# Reading an Antibody Interface on FliA: Worked Problems

The target is FliA from Morganella morganii, the RNA polymerase sigma factor that directs transcription of flagellar genes. The binder is an antibody Fv. H: marks its heavy chain and L: its light chain; residues without a prefix belong to the target. Each chain is numbered sequentially from its first residue.

Target sequence: MTEEHQQENPLQQLLEGNLRQRVMDAIEALPEREKLVLTLYYQEELNLKEIGAVLEVGESRVSQLHSQAIKRLRTKLGKL

Starting binder, heavy then light chain: VH: QVQLQQPGAELVKPGASVKLSCKASGYDVKLSSIHWVKQRPGRGLEWIGRIILTPEVTAYNEKFKSKATLTVDKPSSTAYMALSSLTSADSAVYYCARGILPFRGRIDYWGQGTTLTVSS VL: QAVVTQESALTTSPGETVTLTCRSSTGAVTDGNSVNWVQEKPDHLFTGLIGGTNNRVPGVPARFSGSLIGDKAALTITGGQTEDEAIYFCALHYRPTWVFGGGTKLTVL

Computed backbone of the complex, before any changes:
């Protein structure tokens, strides 16, 4: 049981579960900017400053988008 | 029309360096990347790395970190790959290819490749 | 380092359905590997077909589809045509890097 130990990588934890297709569908349903933040952060491994440059916003806005994306995913997927 | 323009050939001597270009045109580069791929004679492909053009952010195959350096000239939308300390093992065709960054992205348009020959 | 394995060659006939596969040395292929399929035709003409497992590039004919079957990624050509004779590569994302398979030579007789 290491879900708490990997709290800094919540998307990776979700994608490694046996509900992978449901997670992928939930990500596809996110608002475009939130989906892009997750892609750049978790798949391309950009930091918040670099993501901000792509989206033309500040790091605090990127952090807010990331938090909102994770919150939406946890709400939609609920019982994980 | 999306195009990735590469020089057709480069001939260089062992020990030298070369800088291969890839000029992107016909699309908005903001949410895209350029991937670099090595094709040795026959049909094998090796991924070298990719660069996000705006901002300039790189990722490399570990095998190529000491061989290749990826850069971009943003005003001209031209990506570059510098290869150093060339040997005959570096003789290959080198492609650039466009990557689209949204989730479940694609590597869709390819340049026609630059044939690099390293010969004494 | 991960190794990505494909059939070296397959033969099909016009009108038939053929499935090419792509296996990862590290385990089952998943959507996290963001599978891409690329076609190489003669004179080094490369065209992207599919990314993200099943996300077809605009303009690619509908006969090309991507999926995960068992532990492998698959490219299925439904109703293959003579012009589909080519070499097909898969690429798997092992974030933040990619590894290509060895390519499958598809012959259409």
């Amino acid at each position: 049981m290491t879900e708490e130990h990997q709290q800094e990588n919540p998307l990776q934890q979700l994608l490694e579960g046996n509900l992978r297709q449901r997670v992928m569908d939930a990500i596809e349903a996110l608002p475009e900017r939130e989906k892009l933040v997750l892609t750049l952060y978790y798949q391309e491994e950009l930091n918040l400053k670099e993501i901000g440059a792509v989206l033309e916003v500040g790091e605090s806005r990127v952090s807010q988008l990331h938090s909102q994306a994770i919150k939406r995913l946890r709400t939609k997927l609920g019982k994980l | 029309q999306v195009q990735l323009q590469q020089p057709g050939a480069e001939l260089v001597k062992p020990g030298a360096s070369v800088k291969l270009s890839c000029k992107a045109s016909g699309y908005d580069v903001k949410l895209s990347s350029i991937h670099w791929v090595k094709q040795r004679p026959g049909r094998g492909l090796e991924w070298i790395g990719r660069i996000i053009l705006t901002p300039e952010v790189t990722a490399y195959n570990e095998k190529f970190k000491s061989k290749a350096t990826l850069t971009v000239d943003k005003p001209s939308s031209t990506a570059y790959m510098a290869l150093s300390s060339l040997t005959s093992a570096d003789s290959a065709v080198y492609y650039c290819a466009r990557g689209i960054l949204p989730f479940r992205g694609r590597i869709d348009y390819w340049g026609q490749g630059t044939t690099l020959t390293v010969s004494s | 380092q991960a190794v990505v394995t494909q059939e070296s060659a397959l033969t099909t006939s016009p009108g038939e359905t053929v499935t090419l596969t792509c296996r990862s040395s590290t385990g089952a292929v998943t959507d996290g590997n963001s599978v891409n399929w690329v076609q190489e035709k003669p004179d080094h003409l490369f065209t992207g077909l599919i990314g993200g497992t099943n996300n077809r590039v605009p303009g690619v004919p509908a006969r090309f589809s991507g999926s995960l079957i068992g532990d492998k990624a698959a490219l299925t050509i439904t109703g293959g045509q003579t012009e589909d004779e080519a070499i097909y590569f898969c690429a798997l994302h092992y974030r933040p890097t990619w590894v290509f398979g060895g390519g499958t030579k598809l012959t259409v007789l």

Everything said here about structure or binding comes from a model; none of it has been measured.

The site is a helical surface with a neighbouring loop. It mixes greasy residues (Met24, Ile27, Leu36, Leu46, Val54) with acidic ones (Glu28, Glu44, Glu45, Glu50, Glu56). In the starting model, H:Phe103 lies among Met24, Ile27 and Gln43, while H:Arg50 pairs with Glu44, H:Lys30 with Glu56 and L:Arg95 with Glu45. H:Ile52 rests against Leu46, and H:Pro55 covers Glu50, Ala53 and Val54. The starting binder is the first current lead, and each variant is compared with the lead of its moment.

## 1. L:Thr30Glu

Problem: L:Thr30, in CDR-L1, makes only slight contact with Arg20. If the L:Thr30Glu variant were made, would it be expected to lose grip on the target?

Solution: No, its predicted grip stays about the same, and the current lead is unchanged. The mutation swaps a small polar side chain for an acidic one, which now lies against Arg20 and forms a salt bridge with it. Opposite charges suit each other here, yet the contacts do not explain why the added pair brings no predicted gain.

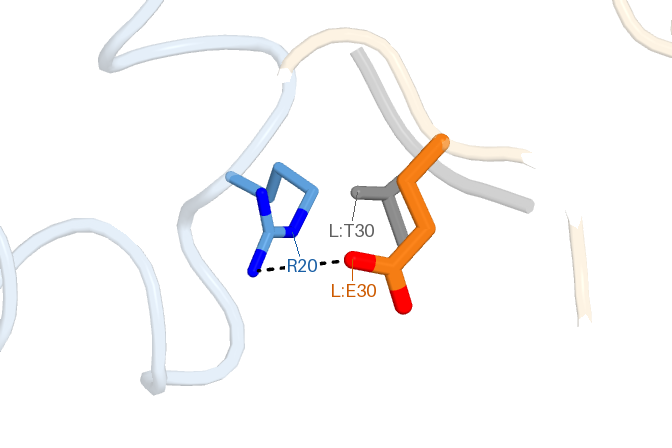
L:Thr30Glu beside target Arg20, with the old side chain in gray, the new one in orange and the target in blue. Each close-up shows one of several predicted models, with close polar atoms joined by dashes; some don't hold up in repeat predictions, and the text doesn't count them.

## 2. H:Ile52Thr, H:Pro102Lys, L:Thr30Ala and L:Pro96Ile

Problem: These four mutations fall in CDR-H2, CDR-H3, CDR-L1 and CDR-L3. Is predicted binding preserved, improved or reduced when they are made together?

Solution: Reduced, so the current lead stays. In the lead, H:Ile52 covers Leu46 and L:Pro96 leans on Glu45, while H:Pro102 and L:Thr30 only graze Thr39 and Arg20. The model does not place the variant reliably, so its new contacts cannot be read. One possible factor is that threonine offers Leu46 a smaller, more polar partner than isoleucine, but the four effects cannot be separated.

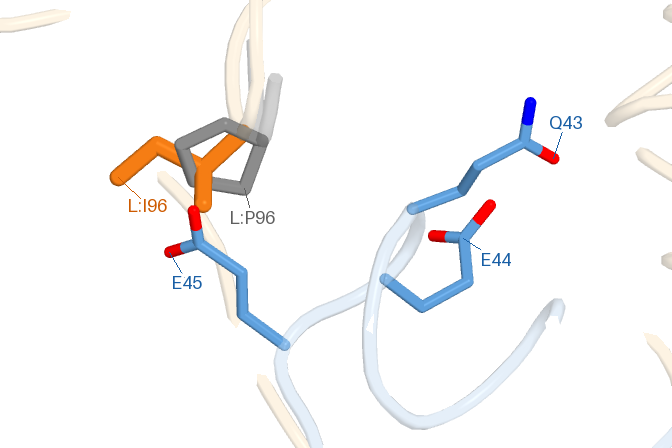
L:Pro96Ile near target Gln43, Glu44 and Glu45, with the variant laid onto the earlier design's pose.

## 3. L:Thr30Ser

Problem: This variant returns to L:Thr30 in CDR-L1, at the edge of Arg20. Does L:Thr30Ser give the binder better predicted affinity than the current lead has?

Solution: No, about equal affinity is predicted, and the lead stays. Serine keeps the hydroxyl and loses a methyl group, and its contact with Arg20 is as slight as threonine's. The likely reason is simply that little changes: both side chains are small and polar, and neither does much at the interface.

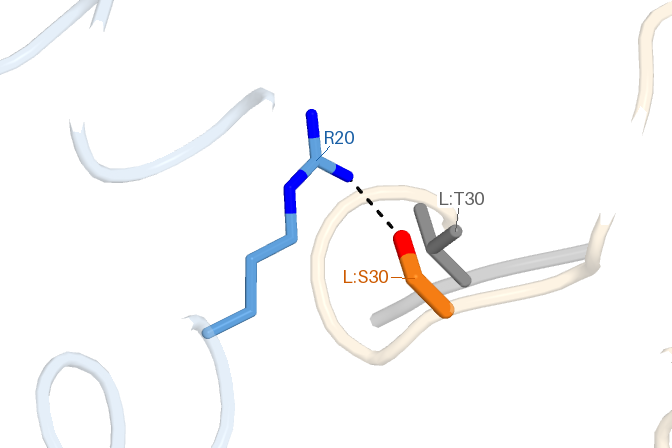
L:Thr30Ser beside target Arg20.

## 4. H:Pro102Asp

Problem: H:Pro102 sits in CDR-H3, next to H:Phe103, and lightly brushes Thr39. Is the H:Pro102Asp variant worth synthesizing if the goal is tighter predicted binding?

Solution: Yes, likely worth it: the model ranks it far better, and it becomes the current lead. Residue 102 itself still only brushes Thr39. The change shows next door, where H:Phe103 gains contact with Leu38 and a backbone hydrogen bond to Gln43, while giving up Lys35. L:Arg95 also loses its salt bridge with Glu45. Replacing a rigid proline may let the loop seat H:Phe103 better, though the contacts do not fully account for so large a gain.

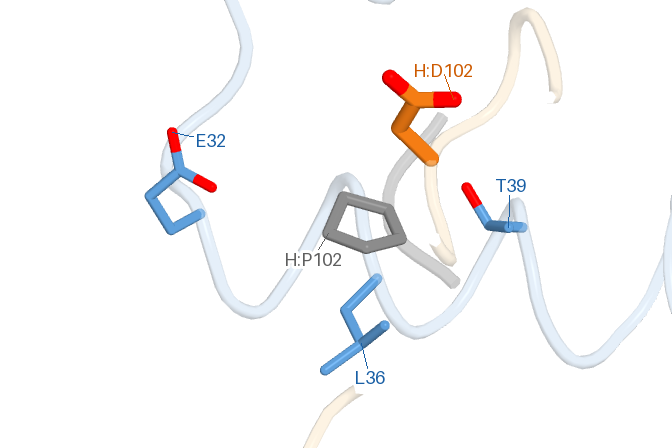
H:Pro102Asp near target Glu32, Leu36 and Thr39.

## 5. H:Val57Asn, H:Leu101Glu and L:Pro96Gln

Problem: In the current lead, H:Val57 (CDR-H2) covers Leu46 and Glu50, H:Leu101 (CDR-H3) lies against Glu44, and L:Pro96 (CDR-L3) touches Glu44 and Glu45. Is this triple variant predicted to confer improved recognition of the target?

Solution: No, predicted recognition worsens by a large margin, and the lead stays. No dependable placement emerges, so the replacements' contacts are unknown. A plausible contributor is H:Leu101Glu, which would bring a negative charge towards the already negative Glu44. The other two mutations also make their positions more polar, and the blame cannot be divided among the three.

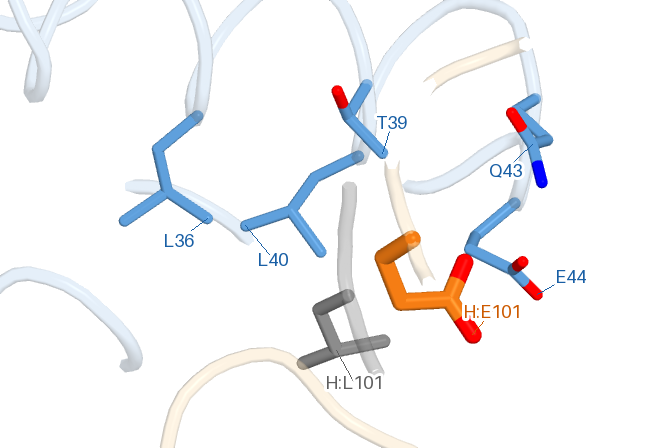
H:Leu101Glu near target Leu36, Thr39, Leu40, Gln43 and Glu44.

## 6. H:Arg50Gln

Problem: H:Arg50, in CDR-H2, forms a salt bridge with Glu44 and also hydrogen-bonds to that residue's backbone. If the H:Arg50Gln variant were made, would it be expected to lose grip on the target?

Solution: Yes, its predicted grip loosens, and the lead stays. Glutamine still hydrogen-bonds to Glu44, but it is neutral, so the salt bridge is gone. As this is the only mutation, the result can be assigned to it: the likely reason is that a hydrogen bond alone does not replace the charge pairing.

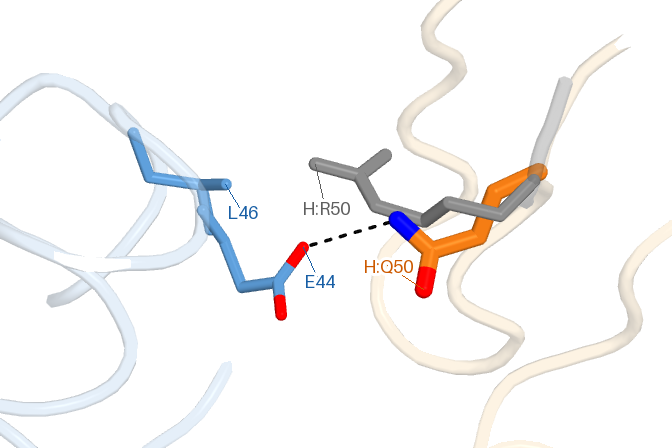
H:Arg50Gln near target Glu44 and Leu46.

## 7. H:Phe103Thr, L:Gly32Leu and L:Arg95Glu

Problem: H:Phe103 (CDR-H3) fills a greasy patch formed by Leu11, Leu15, Met24, Ile27 and Leu38, and its backbone hydrogen-bonds to Thr39 and Gln43. L:Gly32 (CDR-L1) and L:Arg95 (CDR-L3) both meet Gln43, the glycine only just. Is predicted binding preserved, improved or reduced by this triple variant?

Solution: Reduced, and the lead stays. Threonine 103 keeps just a hydrogen bond to Glu28. L:Leu32 gains contact with Leu15, and L:Glu95 still rests on Gln43. The loss of a large aromatic side chain from a greasy patch probably outweighs what leucine adds, although the reversed charge at L:95 may contribute too.

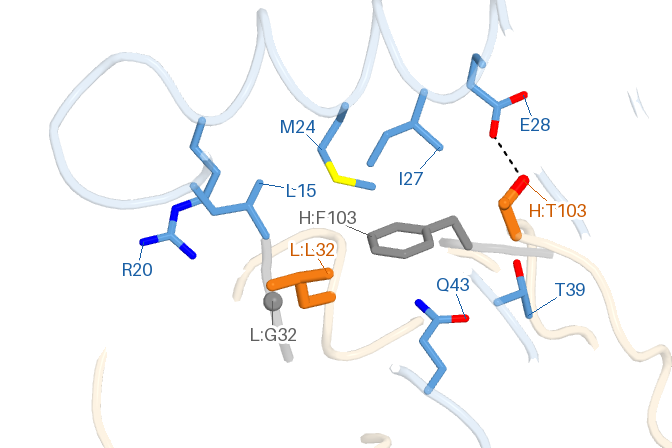
H:Phe103Thr and L:Gly32Leu near target Leu15, Arg20, Met24, Ile27, Glu28, Thr39 and Gln43.

## 8. H:Leu101Tyr, H:Phe103Ser and L:Asp31Met

Problem: Two mutations fall in CDR-H3 and one in CDR-L1, where L:Asp31 lies against Met24. Does this variant give the binder better predicted affinity than the current lead has?

Solution: No, poorer affinity is predicted, and the lead stays. Two positions actually gain contacts: H:Tyr101 reaches Leu36 and Leu40 as well as Glu44, and L:Met31 adds Gln21 to Met24. H:Ser103, however, has only a faint touch on Glu28 in place of phenylalanine's broad contact, and H:Arg104 moves off Met24. Serine is probably too small and polar for the greasy patch, though the mutations are not tested apart.

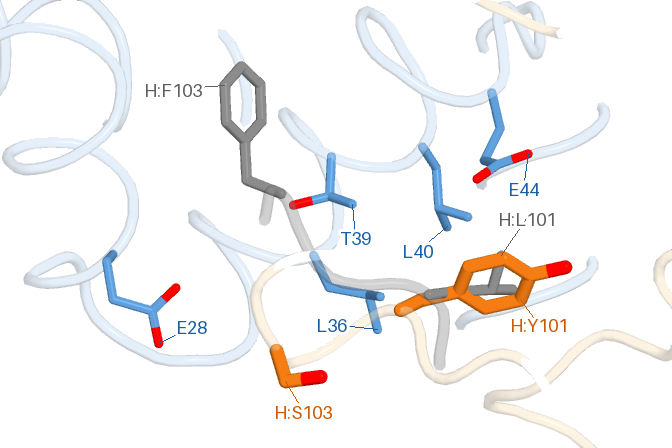
H:Phe103Ser and H:Leu101Tyr near target Glu28, Leu36, Thr39, Leu40 and Glu44, with the old binder laid onto the new pose.

## 9. H:Ile52Glu, H:Leu101Met, H:Arg104Tyr and L:Gly32Glu

Problem: In the current lead, H:Ile52 covers Leu46, H:Leu101 lies on Glu44, and H:Arg104 forms a salt bridge with Asp25 while resting on Met24 and Glu28. L:Gly32 grazes Gln43. Is this variant worth synthesizing if the goal is tighter predicted binding?

Solution: No, it probably binds far worse, and the lead stays. The modelled placement is too uncertain to show what the new side chains do. Charge offers a likely reason: the variant removes a positive residue facing Asp25 and adds two negative ones against a largely acidic site. Which mutation costs most remains unknown.

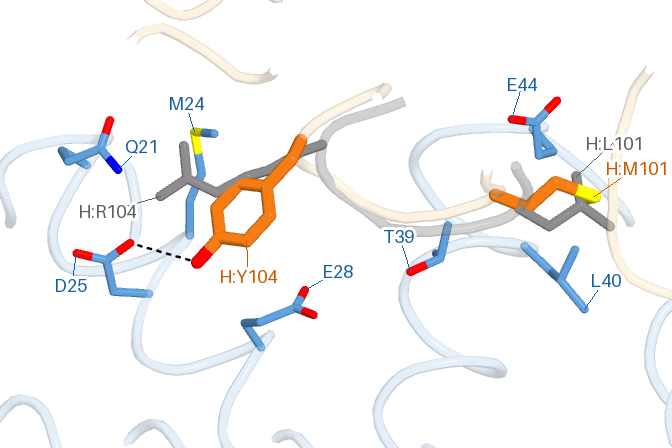
H:Arg104Tyr and H:Leu101Met near target Gln21, Met24, Asp25, Glu28, Thr39, Leu40 and Glu44.

## 10. H:Leu101Ser, H:Phe103Val and H:Arg104Gly

Problem: All three mutations fall in CDR-H3, at the residues that meet Glu44, the greasy patch and Asp25. Is this variant predicted to confer improved recognition of the target?

Solution: No, predicted recognition worsens greatly, and the lead stays. Once more the model settles on no trustworthy arrangement. Every replacement is smaller than the original, so the loop probably loses both its greasy bulk and its charge. Valine at 103 is still greasy, but it is neither as large as phenylalanine nor aromatic. The three contributions cannot be told apart.

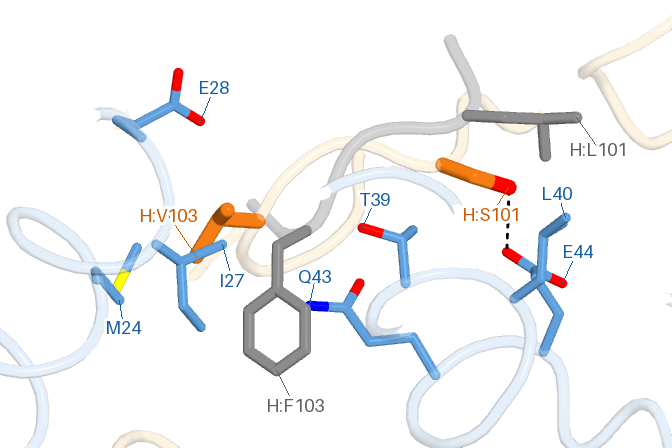
H:Phe103Val and H:Leu101Ser near target Met24, Ile27, Glu28, Thr39, Leu40, Gln43 and Glu44.

## 11. H:Thr54Ala, H:Pro55Ala and L:Gly32Val

Problem: H:Thr54 and H:Pro55 are neighbours in CDR-H2; the first grazes Val54 and the second covers Ala53 and Val54. L:Gly32 just reaches Gln43. If this variant were made, would it be expected to lose grip on the target?

Solution: No, its predicted grip tightens, and all three mutations carry forward in the new current lead. H:Ala54 now sits firmly against Val54, while H:Ala55 has weaker contact than proline had. L:Val32 lies against Leu15, and its backbone hydrogen-bonds to Gln43. Added greasy contact at H:54 and L:32 may explain the gain, but no single mutation can be credited.

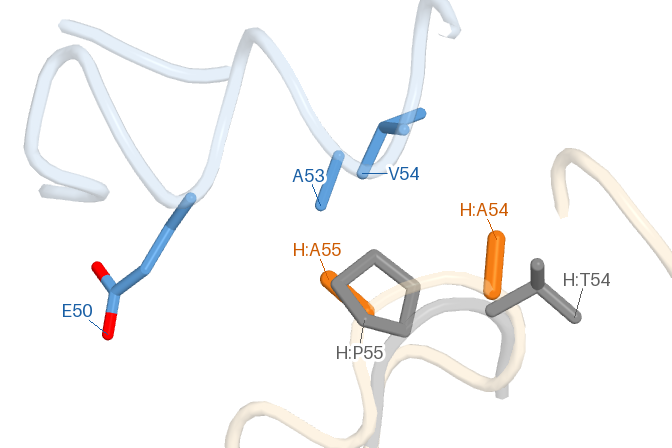
H:Pro55Ala and H:Thr54Ala near target Glu50, Ala53 and Val54.

## 12. H:Ala55Met, H:Phe103Gly, H:Arg104Tyr and L:Thr30Tyr

Problem: This variant enlarges H:Ala55 and L:Thr30, strips the side chain from H:Phe103 and replaces H:Arg104. Is predicted binding preserved, improved or reduced?

Solution: Reduced, by a large margin, and the lead stays. H:Met55 does gain solid contact with Glu50, Ala53 and Val54. Against that, H:Gly103 only grazes Thr39 and Gln43, H:Tyr104 loses the salt bridge with Asp25, and L:Tyr30 drops the contact with Arg20. The missing aromatic ring and missing charge are the likeliest causes, though the mutations come as a set.

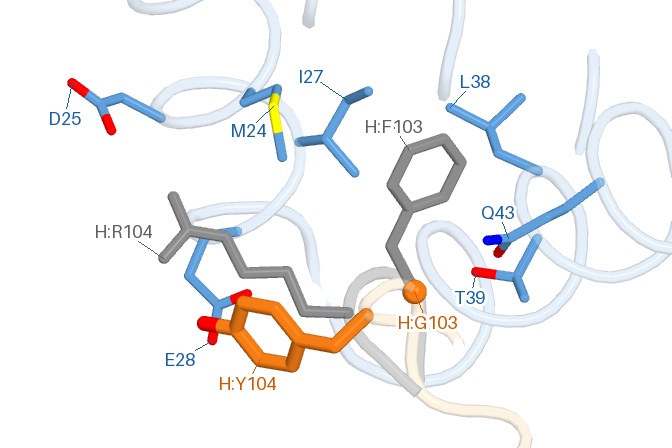
H:Phe103Gly and H:Arg104Tyr near target Met24, Asp25, Ile27, Glu28, Leu38, Thr39 and Gln43.

## 13. H:Ile52Phe, L:Asp31Ser and L:Arg95Ser

Problem: H:Ile52 now covers Glu44 and Leu46, and L:Asp31 rests on Met24. L:Arg95 hydrogen-bonds to Gln12 and to the backbone of Tyr42, and forms a salt bridge with Glu45. Does this variant have better predicted affinity than the current lead?

Solution: No, poorer affinity is predicted, and the lead stays. H:Phe52 spreads further, to Leu40 and Val54, but L:Ser31 hardly meets Met24. L:Ser95 keeps backbone hydrogen bonding at Tyr42 and adds Gln43, yet loses Gln12 and Glu45. Serine is short and neutral, so losing the positive charge at L:95 is a probable part of the cost, not a proven one.

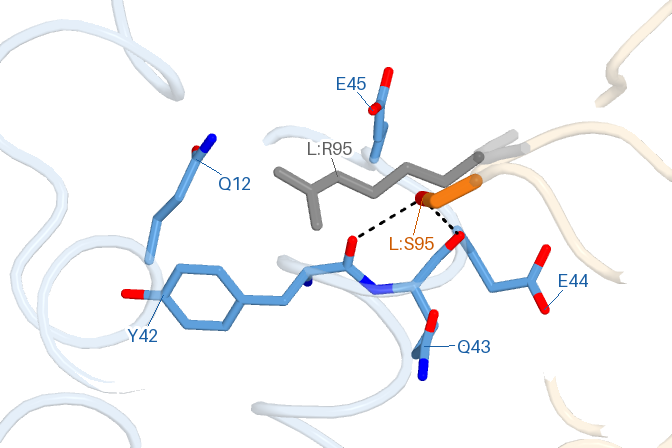
L:Arg95Ser near target Gln12, Tyr42, Gln43, Glu44 and Glu45.

## 14. H:Ile52Leu, H:Leu101Arg, H:Arg104Leu and L:Thr30Ser

Problem: One mutation falls in CDR-H2, two in CDR-H3 and one in CDR-L1. Is this variant worth synthesizing if the goal is tighter predicted binding?

Solution: No, it probably binds far worse, and the lead stays. H:Leu52 keeps Leu46 but leaves Glu44. H:Arg101 shifts from Glu44 to Leu36, and H:Leu104 exchanges Met24 and the Asp25 salt bridge for contact with Glu28. L:Ser30 loses Arg20, and L:Val32 loses Leu15. A greasy side chain cannot pair with Asp25, which probably contributes, but the shares are unresolved.

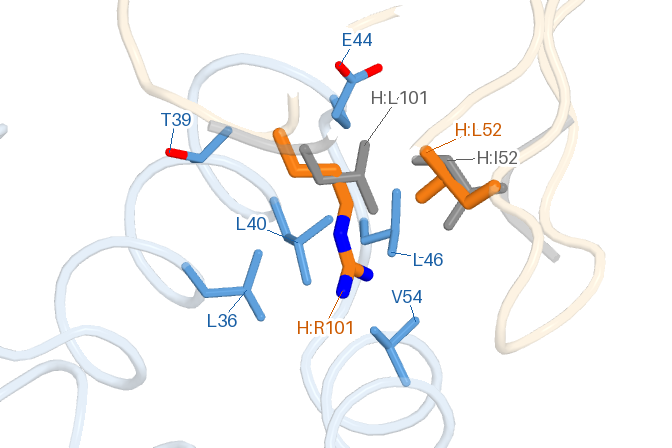
H:Leu101Arg and H:Ile52Leu near target Leu36, Thr39, Leu40, Glu44, Leu46 and Val54.

## 15. L:Ser34Asn

Problem: L:Ser34, in CDR-L1, makes marginal contact with Gln43. Is L:Ser34Asn predicted to confer improved recognition of the target?

Solution: No; predicted recognition is essentially unaffected, and the lead stays. Asparagine is larger but still polar and neutral. It adds only a faint touch on Met24 to the one on Gln43, which probably is too little to matter.

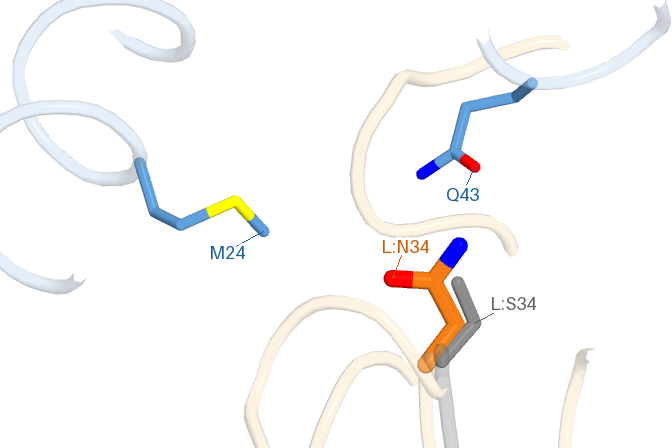
L:Ser34Asn near target Met24 and Gln43.

## 16. H:Val57Ala, L:Asp31Glu, L:His93Arg and L:Arg95Lys

Problem: H:Val57 covers Leu46 and Glu50, and L:Asp31 rests on Met24. In CDR-L3, L:His93 meets Gln43, and L:Arg95 engages Gln12, Tyr42, Gln43 and Glu45. If this variant were made, would it be expected to lose grip on the target?

Solution: No, its predicted grip tightens, and all four mutations enter the lead. H:Ala57 keeps both of valine's contacts. L:Glu31 forms a salt bridge with Arg20, and L:Arg93 forms one with Glu44. L:Lys95 gives up the Glu45 salt bridge but keeps its other contacts. H:Lys30 regains its pairing with Glu56, while H:Leu31 leaves Leu36. The new charge pairs plausibly help, but the mutations are not tested singly.

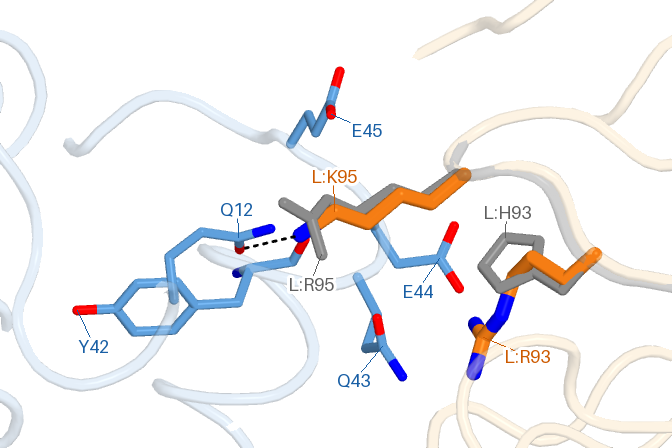
L:Arg95Lys and L:His93Arg near target Gln12, Tyr42, Gln43, Glu44 and Glu45.

## The final design and what this target wants

This last variant is the overall best, predicted to be far better than the starting binder. It combines H:Thr54Ala, H:Pro55Ala, H:Val57Ala, H:Pro102Asp, L:Asp31Glu, L:Gly32Val, L:His93Arg and L:Arg95Lys.

Final binder, heavy then light chain: VH: QVQLQQPGAELVKPGASVKLSCKASGYDVKLSSIHWVKQRPGRGLEWIGRIILAAEATAYNEKFKSKATLTVDKPSSTAYMALSSLTSADSAVYYCARGILDFRGRIDYWGQGTTLTVSS VL: QAVVTQESALTTSPGETVTLTCRSSTGAVTEVNSVNWVQEKPDHLFTGLIGGTNNRVPGVPARFSGSLIGDKAALTITGGQTEDEAIYFCALRYKPTWVFGGGTKLTVL

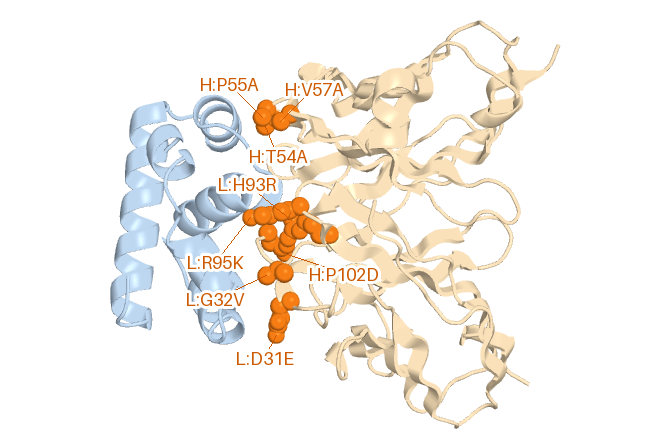
The whole final complex, with the target in pale blue, the binder in pale orange and the side chains that differ from the start as orange spheres.

The predictions favor a large aromatic residue at H:103, set in the greasy patch around Met24, Ile27 and Leu38. Threonine, serine, valine and glycine all appear there in losing variants, though always in company. They also favor positive charge facing the target's acids. H:Arg50 opposite Glu44 has the clearest support, because it is tested alone. H:Arg104 opposite Asp25 is lost only in variants ranked far worse, but never by itself.

H:Ile52 and H:Leu101 are best kept greasy, with the caution that even greasy replacements occur in losing sets. Alanine suits H:54, H:55 and H:57 in winning combinations. H:Pro102Asp is the one large predicted gain from a single mutation.

On the light chain, the favored pattern is glutamate at 31 towards Arg20, valine at 32, and positive residues at 93 and 95; these rest on combined variants. L:Thr30 and L:Ser34 tolerate the single changes tried, so they offer little leverage. What to avoid is a small or polar residue at H:103, the loss of positive charge at H:50 or H:104, and, more tentatively, negative charge brought towards Glu44 and Glu45.